# Minibinder mutants against a Pseudomonas DUF1493 family protein

The target is a DUF1493 family protein from Pseudomonas.

Target sequence: MKLASTLPDTPALRELMQLLHEEIGLPEHKTISLKTSINLDLGCNGSDAQHLMESLEERFGLELADYDAYRYFHPAGNDPHFKRNAKGRGNKVPLTIGMLYEAIRLGHWDTQALEA

Starting binder sequence: SLRRVFREFLLQARSAKDFKEAKQAMKDFNKAFRENGLRLEDDKMMAQIFQINKLYKSGDVEGAKRFINEALASL

Predicted complex (target, then binder):
């Protein structure tokens, strides 16, 4: 795993990077930065995305009332309505490591603030 | 202020009996943070919060309370 030199060296980011490594794995060959998207660049979706967001909430105490999984991820497994958009990665907003980091610093999800 | 909100978190977390109650203290802290327009930018405070959560998650309630007492003393 290569980390961009511009990544902040903070306890929150270190804990976030550890969680990401544990839950979805990080590629050995790519430089990882705050602009890396977990859904589009790293391919996290479905039940893996659900588990990741649950782990994030638990480890950091995030309030996720404003979080809308359909905005970022294809739904978990067995919903045929969402499978007809399988080509539709372009219909999902990138969810970057920077957005996750800012959510941790805010203590809650704020879609408008995170995507600005 | 941030110091007062964090002190209230430490006191609530110290009274927690298990991880479930500690999680509620963290959620209440994050809510108070949001309501006051604050951002968690203090590296020492972040490290303390994450350590407290980790100790409760592992079931080490006495260790968590000892750590919280140290954090309170350092405010």
């Amino acid at each position: 795993m290569k980390l961009a030199s511009t990544l902040p060296d903070t306890p929150a980011l270190r804990e976030l990077m550890q969680l990401l490594h544990e839950e979805i794995g990080l590629p050995e060959h790519k430089t990882i930065s705050l602009k890396t998207s977990i859904n589009l660049d790293l391919g996290c979706n479905g039940s893996d995305a659900q588990h990741l967001m649950e782990s994030l909430e638990e480890r950091f105490g995030l309030e996720l009332a404003d979080y809308d999984a359909y905005r970022y991820f294809h739904p978990a497994g067995n919903d045929p309505h969402f499978k007809r958009n399988a080509k539709g990665r372009g219909n999902k907003v990138p969810l970057t490591i920077g957005m996750l980091y800012e959510a941790i610093r805010l203590g809650h999800w704020d879609t408008q603030a995170l995507e600005a | 202020s941030l110091r007062r909100v964090f002190r209230e978190f430490l006191l609530q977390a110290r009274s927690a009996k298990d991880f479930k109650e500690a999680k509620q203290a963290m959620k209440d802290f994050n809510k108070a943070f949001r309501e006051n327009g604050l951002r968690l930018e203090d590296d020492k405070m972040m490290a303390q919060i994450f350590q407290i959560n980790k100790l409760y998650k592992s079931g080490d309630v006495e260790g968590a309370k000892r750590f919280i007492n140290e954090a309170l003393a350092s405010l």

All structures and outcomes here are computational predictions, not experimental measurements.

## 1. What does F33L do in the binder's second helix?

The modelled interface improves. The starting design has no reliable placement on the target, whereas this mutant settles with Leu33 at the edge of target Arg105 and Leu106. So faint a contact explains little, and leucine may simply fit the binder's own packing better than phenylalanine. The mutant becomes the template, the best design so far, on which further edits are made.

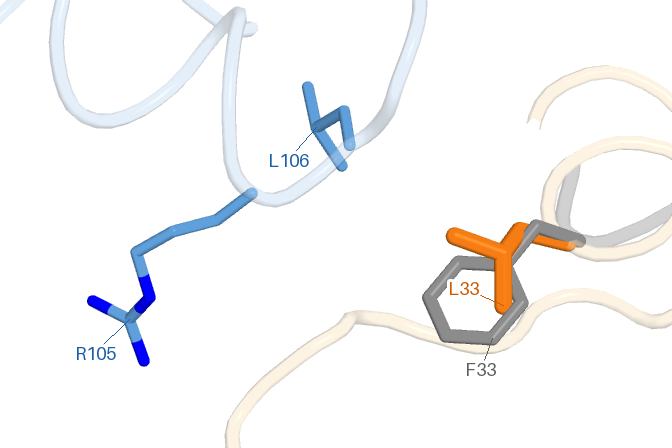
F33L beside target Arg105 and Leu106, with the old side chain in gray, the new one in orange and target residues in blue. Each close-up shows one of several predicted models, with close polar atoms joined by dashes; a bond that most other predictions lack is treated as absent in the text.

## 2. How does M26V, in the same helix, fare?

It brings a predicted loss. Binder Met26 rests against target Phe60, and with valine the binder can no longer be placed with confidence. A short, branched side chain probably cannot reach the ring as methionine does, and it suits a helix less well. The template keeps Met26.

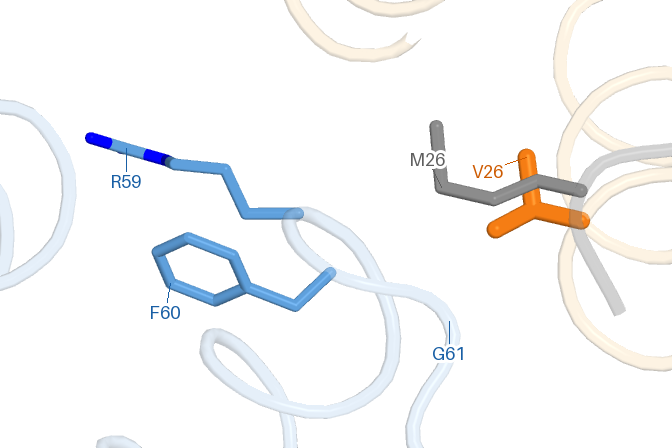
M26V with target Arg59, Phe60 and Gly61.

## 3. What happens with F50R in the third helix?

This edit is predicted to be strongly deleterious. Binder Phe50 covers target Pro11, Ala12, Glu15 and Phe60, while the arginine mutant has no dependable binding arrangement. Arginine could in principle pair with the glutamate, but the rest of the patch is nonpolar and probably a poor home for a charge. The edit is dropped.

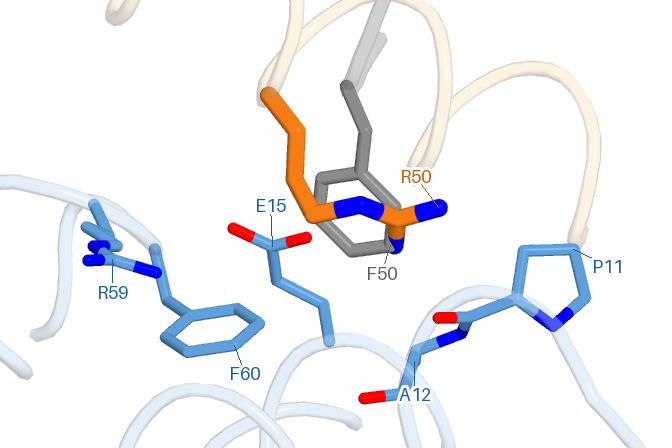
F50R with target Pro11, Ala12, Glu15, Arg59 and Phe60.

## 4. What is the effect of K27N in the second helix?

The predicted effect is negative. Binder Lys27 only grazes target Gly61, yet asparagine leaves the placement of the whole binder uncertain. That contact hardly accounts for the result, though asparagine's weaker preference for helices may contribute. Lys27 stays.

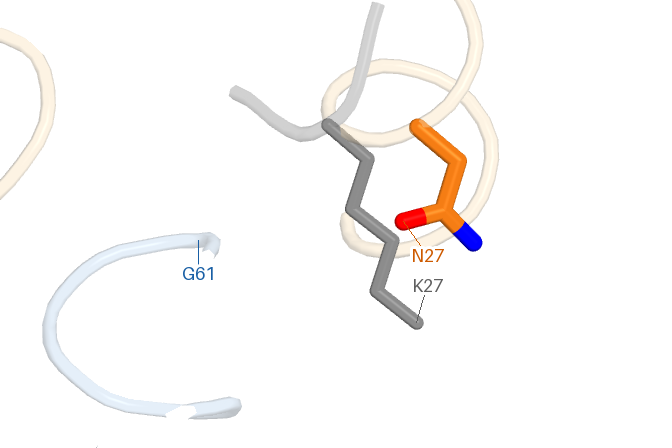
K27N beside target Gly61.

## 5. What do E41D and F50L do together?

They give a large predicted gain, and both enter the template. In the binder's loop, Asp41 keeps the salt bridge that glutamate makes with target Arg105, using a shorter, less flexible side chain. Binder Leu50 still meets target Pro11, Glu15 and Phe60 but gives up Ala12. Elsewhere, target Glu58 gains packing from binder Phe19 and a salt bridge from binder Lys57. The smaller side chains may let the binder seat more snugly, but neither edit can be credited alone.

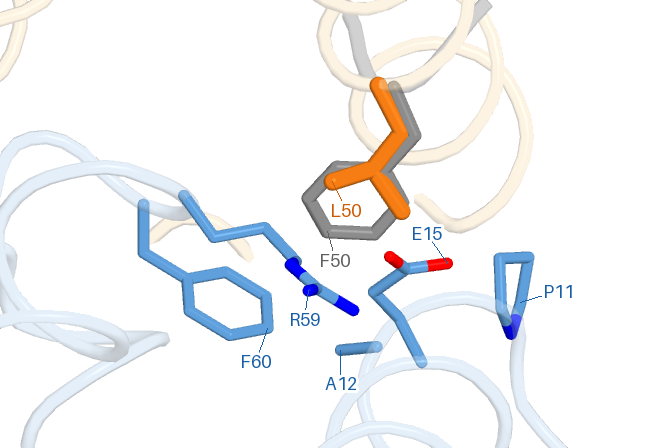
F50L with target Pro11, Ala12, Glu15, Arg59 and Phe60.

## 6. How does K57Y in the third helix compare with the template?

The modelled interface deteriorates. Binder Lys57 pairs with target Glu58, whereas the uncharged tyrosine finds no lasting partner, and binder Phe19 also leaves that glutamate. Giving up a charge pair with nothing in return is the likely cost, and the template is unchanged.

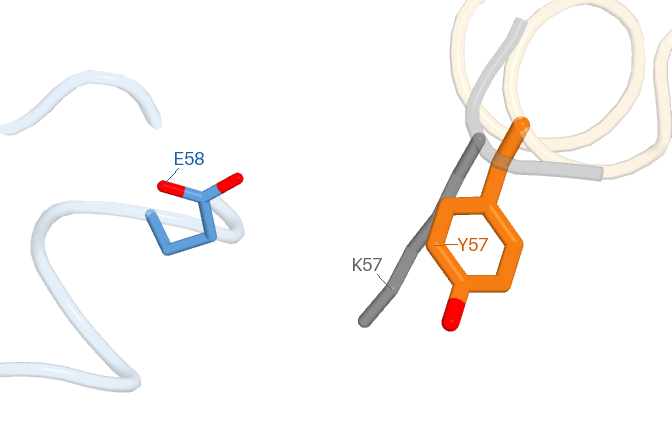
K57Y beside target Glu58.

## 7. What comes of combining L33D and R39A?

The result is a large predicted loss, and neither edit is kept. In the template, loop residue Arg39 pairs with target Glu102 and leans on Leu106, while binder Leu33 skims target Arg105 and Leu106. Neither replacement holds a steady contact.

The binder also shifts. Its Lys23 trades a salt bridge with target Glu58 for packing, its Lys27 pairs with target Glu57, its Asn30 leaves target Gly107, and its Arg34 moves from target His108 to Leu106. This mutant alone cannot show which edit is responsible.

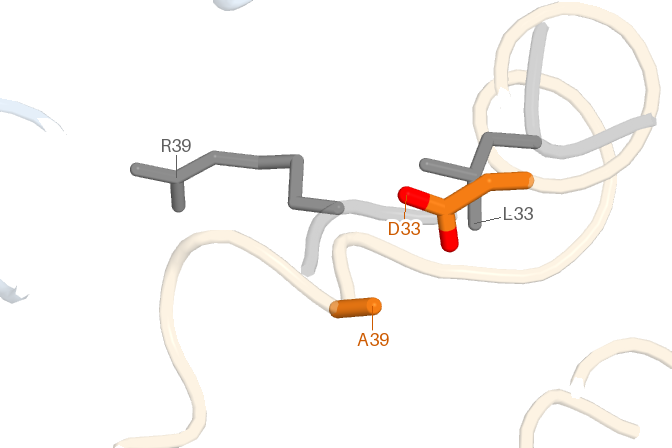
R39A and L33D, with the old binder laid onto the new pose and no target residue near enough to be drawn.

## 8. What about R39L and L40M in the loop?

The pair is predicted to be neutral. Binder Leu39 lies against target Arg105 and Leu106, giving up the salt bridge to Glu102 but also removing a positive charge from beside Arg105. Binder Met40 keeps the backbone hydrogen bond to that arginine and adds packing against it. Binder Lys23 and Lys27 also gain contacts with target Glu58 and Glu57, respectively. The changes appear to balance, and the template stands.

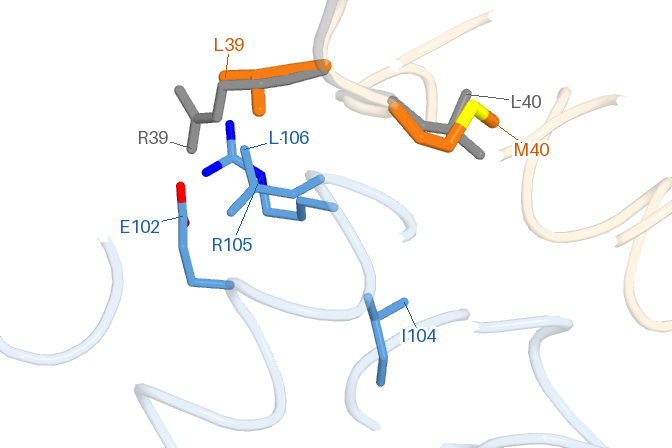
R39L and L40M with target Glu102, Ile104, Arg105 and Leu106.

## 9. How does the design respond to L33M with M46Y?

The modelled interface deteriorates sharply. Binder Met33 remains as peripheral as leucine, brushing target Arg105, Leu106 and now Gly107. In the third helix, binder Met46 sits on target Pro11 and Ala12, whereas tyrosine meets Ala12 and Phe60. Binder Leu50 loses target Phe60, and binder Phe19 and Met26 lose target Glu58 and Gly61, respectively. The bulky ring may crowd its neighbors, although L33M could share the blame. Both edits are discarded.

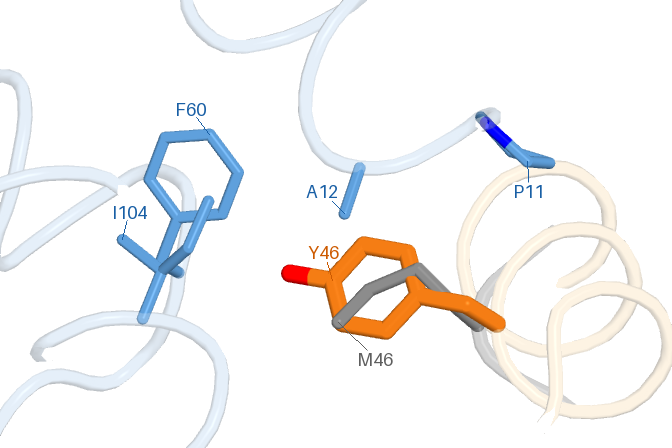
M46Y with target Pro11, Ala12, Phe60 and Ile104.

## 10. What follows from K27S and D43M?

A large predicted loss follows, and the template keeps its residues. Binder Lys27 lies against target Gly61, which serine scarcely reaches. Binder Met43 touches target Thr10 and Pro11 just as aspartate does, and binder Lys31 gains a contact with target Glu63. These modest changes do not explain the size of the effect. Aspartate often stabilizes the start of a helix, where position 43 sits, and serine is a weak helix former, so either edit might unsettle the binder itself.

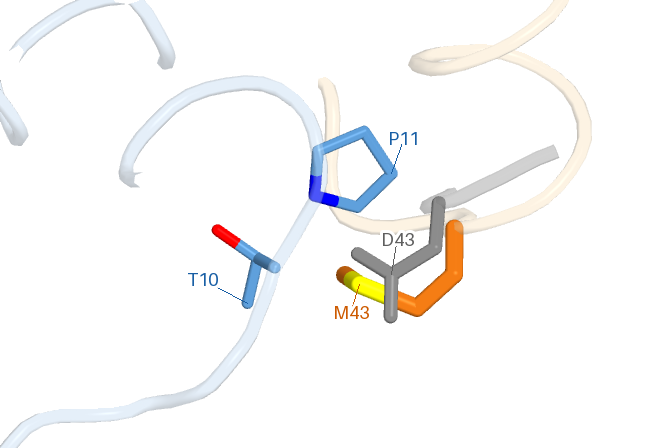
D43M beside target Thr10 and Pro11.

## 11. What do N30Q and L40D change?

Their predicted effect is strongly negative. From the second helix, binder Asn30 hydrogen bonds to the backbone of target Phe60 and Gly61. The longer glutamine retains only the packing against target Gly107. In the loop, binder Asp40 loses the backbone hydrogen bond to target Arg105.

Binder Met46 also leaves target Pro11, and a new bond from binder Asn53 to the backbone of target Arg59 apparently cannot compensate. The broken hydrogen bonds are a plausible cause, and neither edit is carried forward.

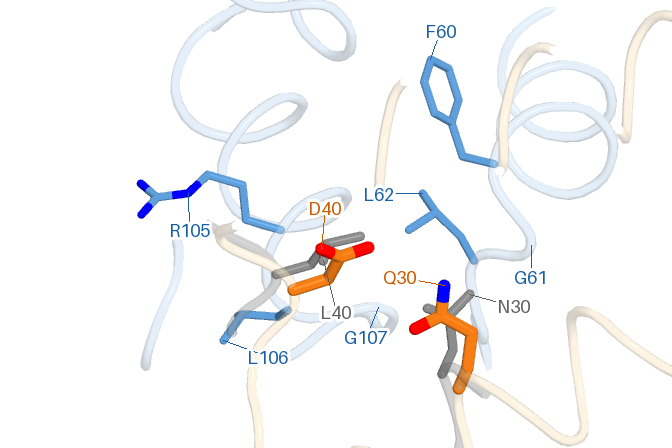
N30Q and L40D with target Phe60, Gly61, Leu62, Arg105, Leu106 and Gly107.

## 12. What if N30Q is paired with L40E?

This pair is also predicted to be strongly deleterious and is set aside. Binder Glu40 preserves the backbone bond to target Arg105, but binder Gln30 again misses the backbone of target Phe60 and Gly61. Binder Met26 and Met46 lose target Phe60 and Pro11, respectively, while binder Asn53 again bonds to target Arg59. Suspicion falls on the shared glutamine, although both mutants also replace binder Leu40 with an acid, which could carry its own cost.

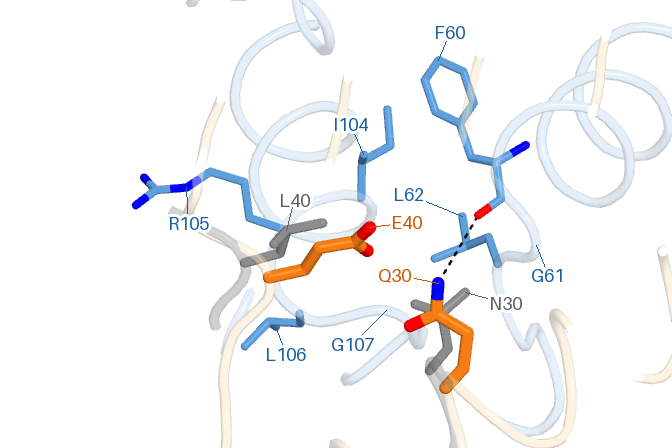
N30Q and L40E with target Phe60 to Leu62 and Ile104 to Gly107.

## 13. What does R39A do on its own?

The modelled interface is essentially as good as before, and the template keeps Arg39. Binder Ala39 touches target Arg105 and gives up Glu102 and Leu106. As with leucine here, relief from repulsion by target Arg105 may offset the missing salt bridge. This points to L33D as the main problem in mutant 7, perhaps because it puts a charge where the binder needs nonpolar packing.

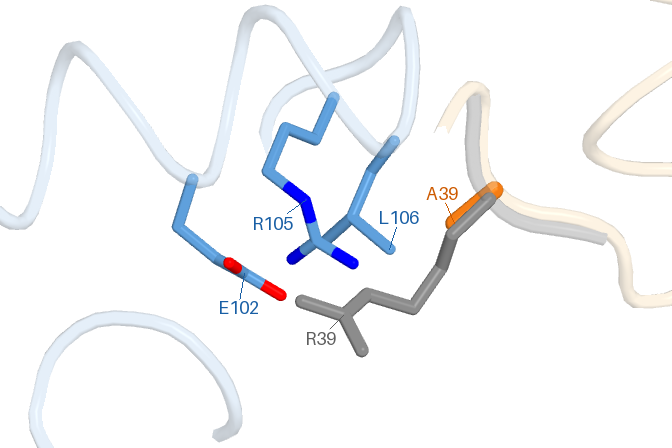
R39A with target Glu102, Arg105 and Leu106.

## 14. How does R34P in the second helix turn out?

It produces a large predicted loss. Binder Pro34 touches target His108 just as arginine does, so that contact offers no explanation. Proline lacks the backbone hydrogen needed for helical bonding and probably distorts the stretch leading into the loop. Arg34 is retained.

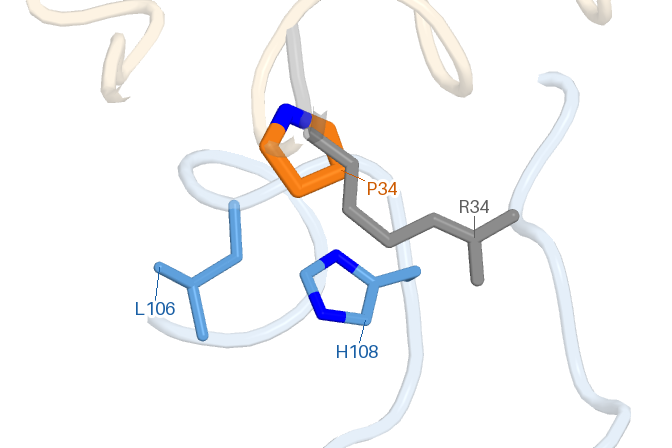
R34P beside target Leu106 and His108.

## 15. What is the outcome of K27E with D43F?

The predicted effect is strongly negative. In the template, Lys27 meets target Gly61 and binder Asp43 meets target Thr10 and Pro11, but the mutant has no trustworthy placement. Glutamate may be repelled by the acidic surface around target Glu57 and Glu58, or the third helix may miss its aspartate. The effects cannot be separated, and both edits are dropped.

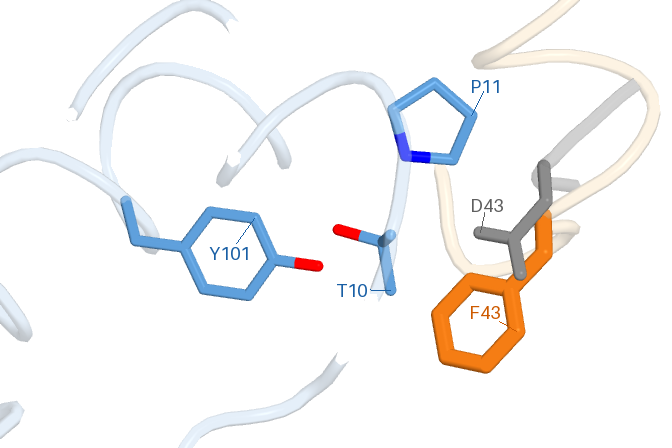
D43F with target Thr10, Pro11 and Tyr101.

## 16. What do I49F and N53R do in the third helix?

They are predicted to be beneficial, and this mutant becomes the template. Binder Ile49 has no steady partner, whereas phenylalanine reaches target Phe60. Binder Asn53 only skims target Glu58 and Arg59, whereas arginine forms a salt bridge with the former and lies along the latter, despite their like charges.

Binder Lys23 and Met46 gain packing on target Glu58 and Ile104, respectively. In exchange, binder Phe19 and Lys57 release that glutamate, and binder Met26 leaves target Gly61. Both the aromatic contact and the new charge pair plausibly help, though neither is tested alone.

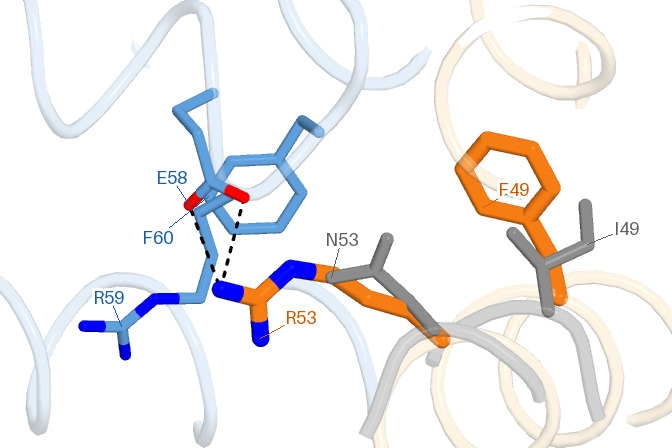
N53R and I49F with target Glu58, Arg59 and Phe60.

## 17. How do K23M and R53Y compare with the template?

There is no clear predicted gain or loss, so the template stands. Binder Lys23 and Arg53 each give up a salt bridge to target Glu58. However, methionine still rests on that glutamate, and tyrosine hydrogen bonds to it while lying against it and target Arg59. Binder Phe19 and Lys57 return to target Glu58, and binder Met26 to target Gly61. This region seems to accept different sets of partners.

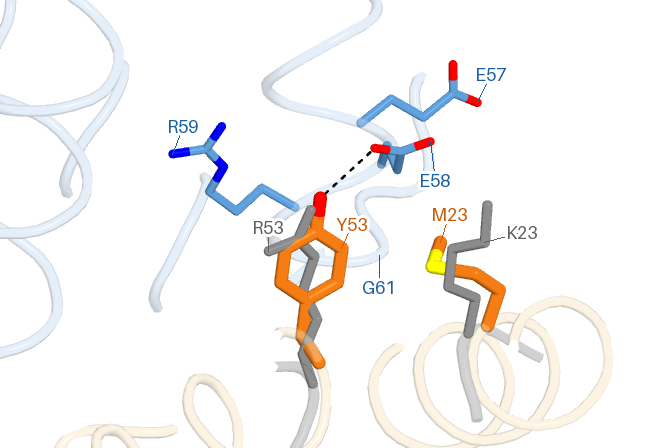
R53Y and K23M with target Glu57, Glu58, Arg59 and Gly61.

## 18. What happens with L50Y?

The modelled interface deteriorates. Binder Leu50 touches target Glu15 and Phe60, and tyrosine adds Pro11 and Ala12, while binder Arg53 gains a bond to the backbone of target Arg59. However, binder Asp43, Met46 and Phe49 come away from target Thr10, Ile104 and Phe60, respectively. The larger ring seems to make its contacts at its neighbors' expense, and Leu50 stays.

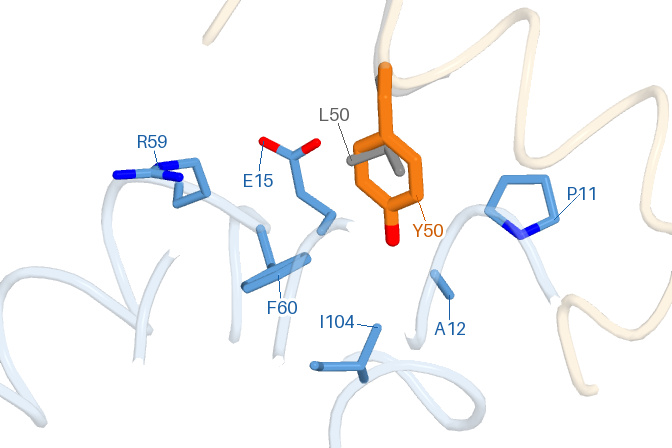
L50Y with target Pro11, Ala12, Glu15, Arg59, Phe60 and Ile104.

## 19. What is the effect of N30H?

The edit is predicted to be deleterious and is not kept. Binder His30 hydrogen bonds to the backbone of target Gly61 and Gly107, whereas asparagine bonds to Phe60 and Gly61. Binder Arg39, Met46 and Arg53 pick up contacts, but binder Lys23 loses target Glu58 and binder Met26 loses target Phe60. Like glutamine, histidine may be too large to reproduce asparagine's geometry.

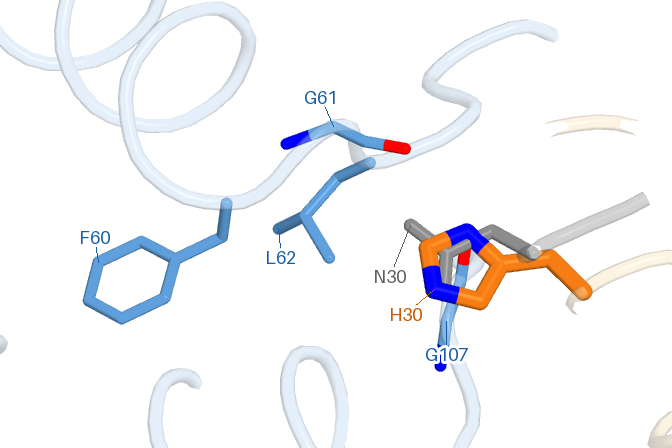
N30H with target Phe60, Gly61, Leu62 and Gly107.

## Which design is best overall?

Mutant 16 is the best, with a confidently modelled interface and a large predicted gain over the start. It carries F33L, E41D, I49F, F50L and N53R.

Final binder sequence: SLRRVFREFLLQARSAKDFKEAKQAMKDFNKALRENGLRLDDDKMMAQFLQIRKLYKSGDVEGAKRFINEALASL

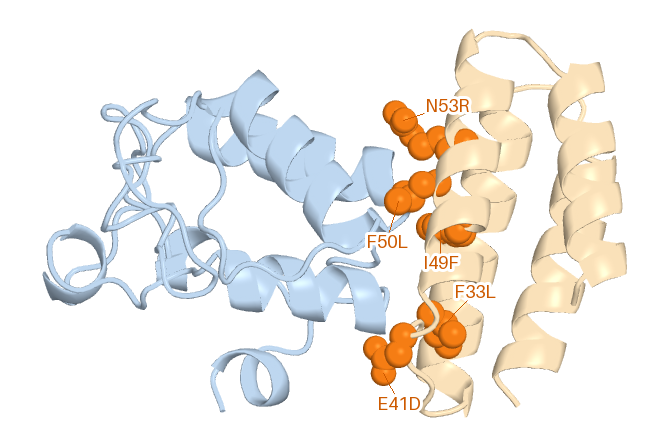
The final complex, with the target in pale blue, the binder in pale orange and side chains that differ from the start as orange spheres.

## What does this target want from a binder?

The predictions favor well-fitted nonpolar side chains over target Pro11, Ala12, Phe60 and Ile104. Binder Met26, Phe49 and Leu50 gather around target Phe60, while binder Met46 and Ala47 cover the rest. Fit appears to matter more than bulk, since leucine does better than tyrosine at position 50.

They also favor hydrogen bonds to the target's backbone, from binder Asn30 to target Phe60 and Gly61, and from the main chain of binder residue 40 to target Arg105. Complementary charges surround these contacts. Binder Lys23 and Arg53 pair with target Glu58, and binder Arg34, Asp41 and Lys54 pair with target Glu63, Arg105 and Glu15, respectively. There is some freedom, as binder position 39 tolerates alanine, and positions 23 and 53 together accept methionine and tyrosine.

On the binder, the predictions argue against valine at 26, asparagine at 27, histidine at 30, proline at 34 and arginine at 50. At 33 they favor leucine over phenylalanine and, by inference, over aspartate. Paired edits suggest, less firmly, avoiding glutamine at 30, acids at 40 and tyrosine at 46, and leaving Lys27 and Asp43 in place.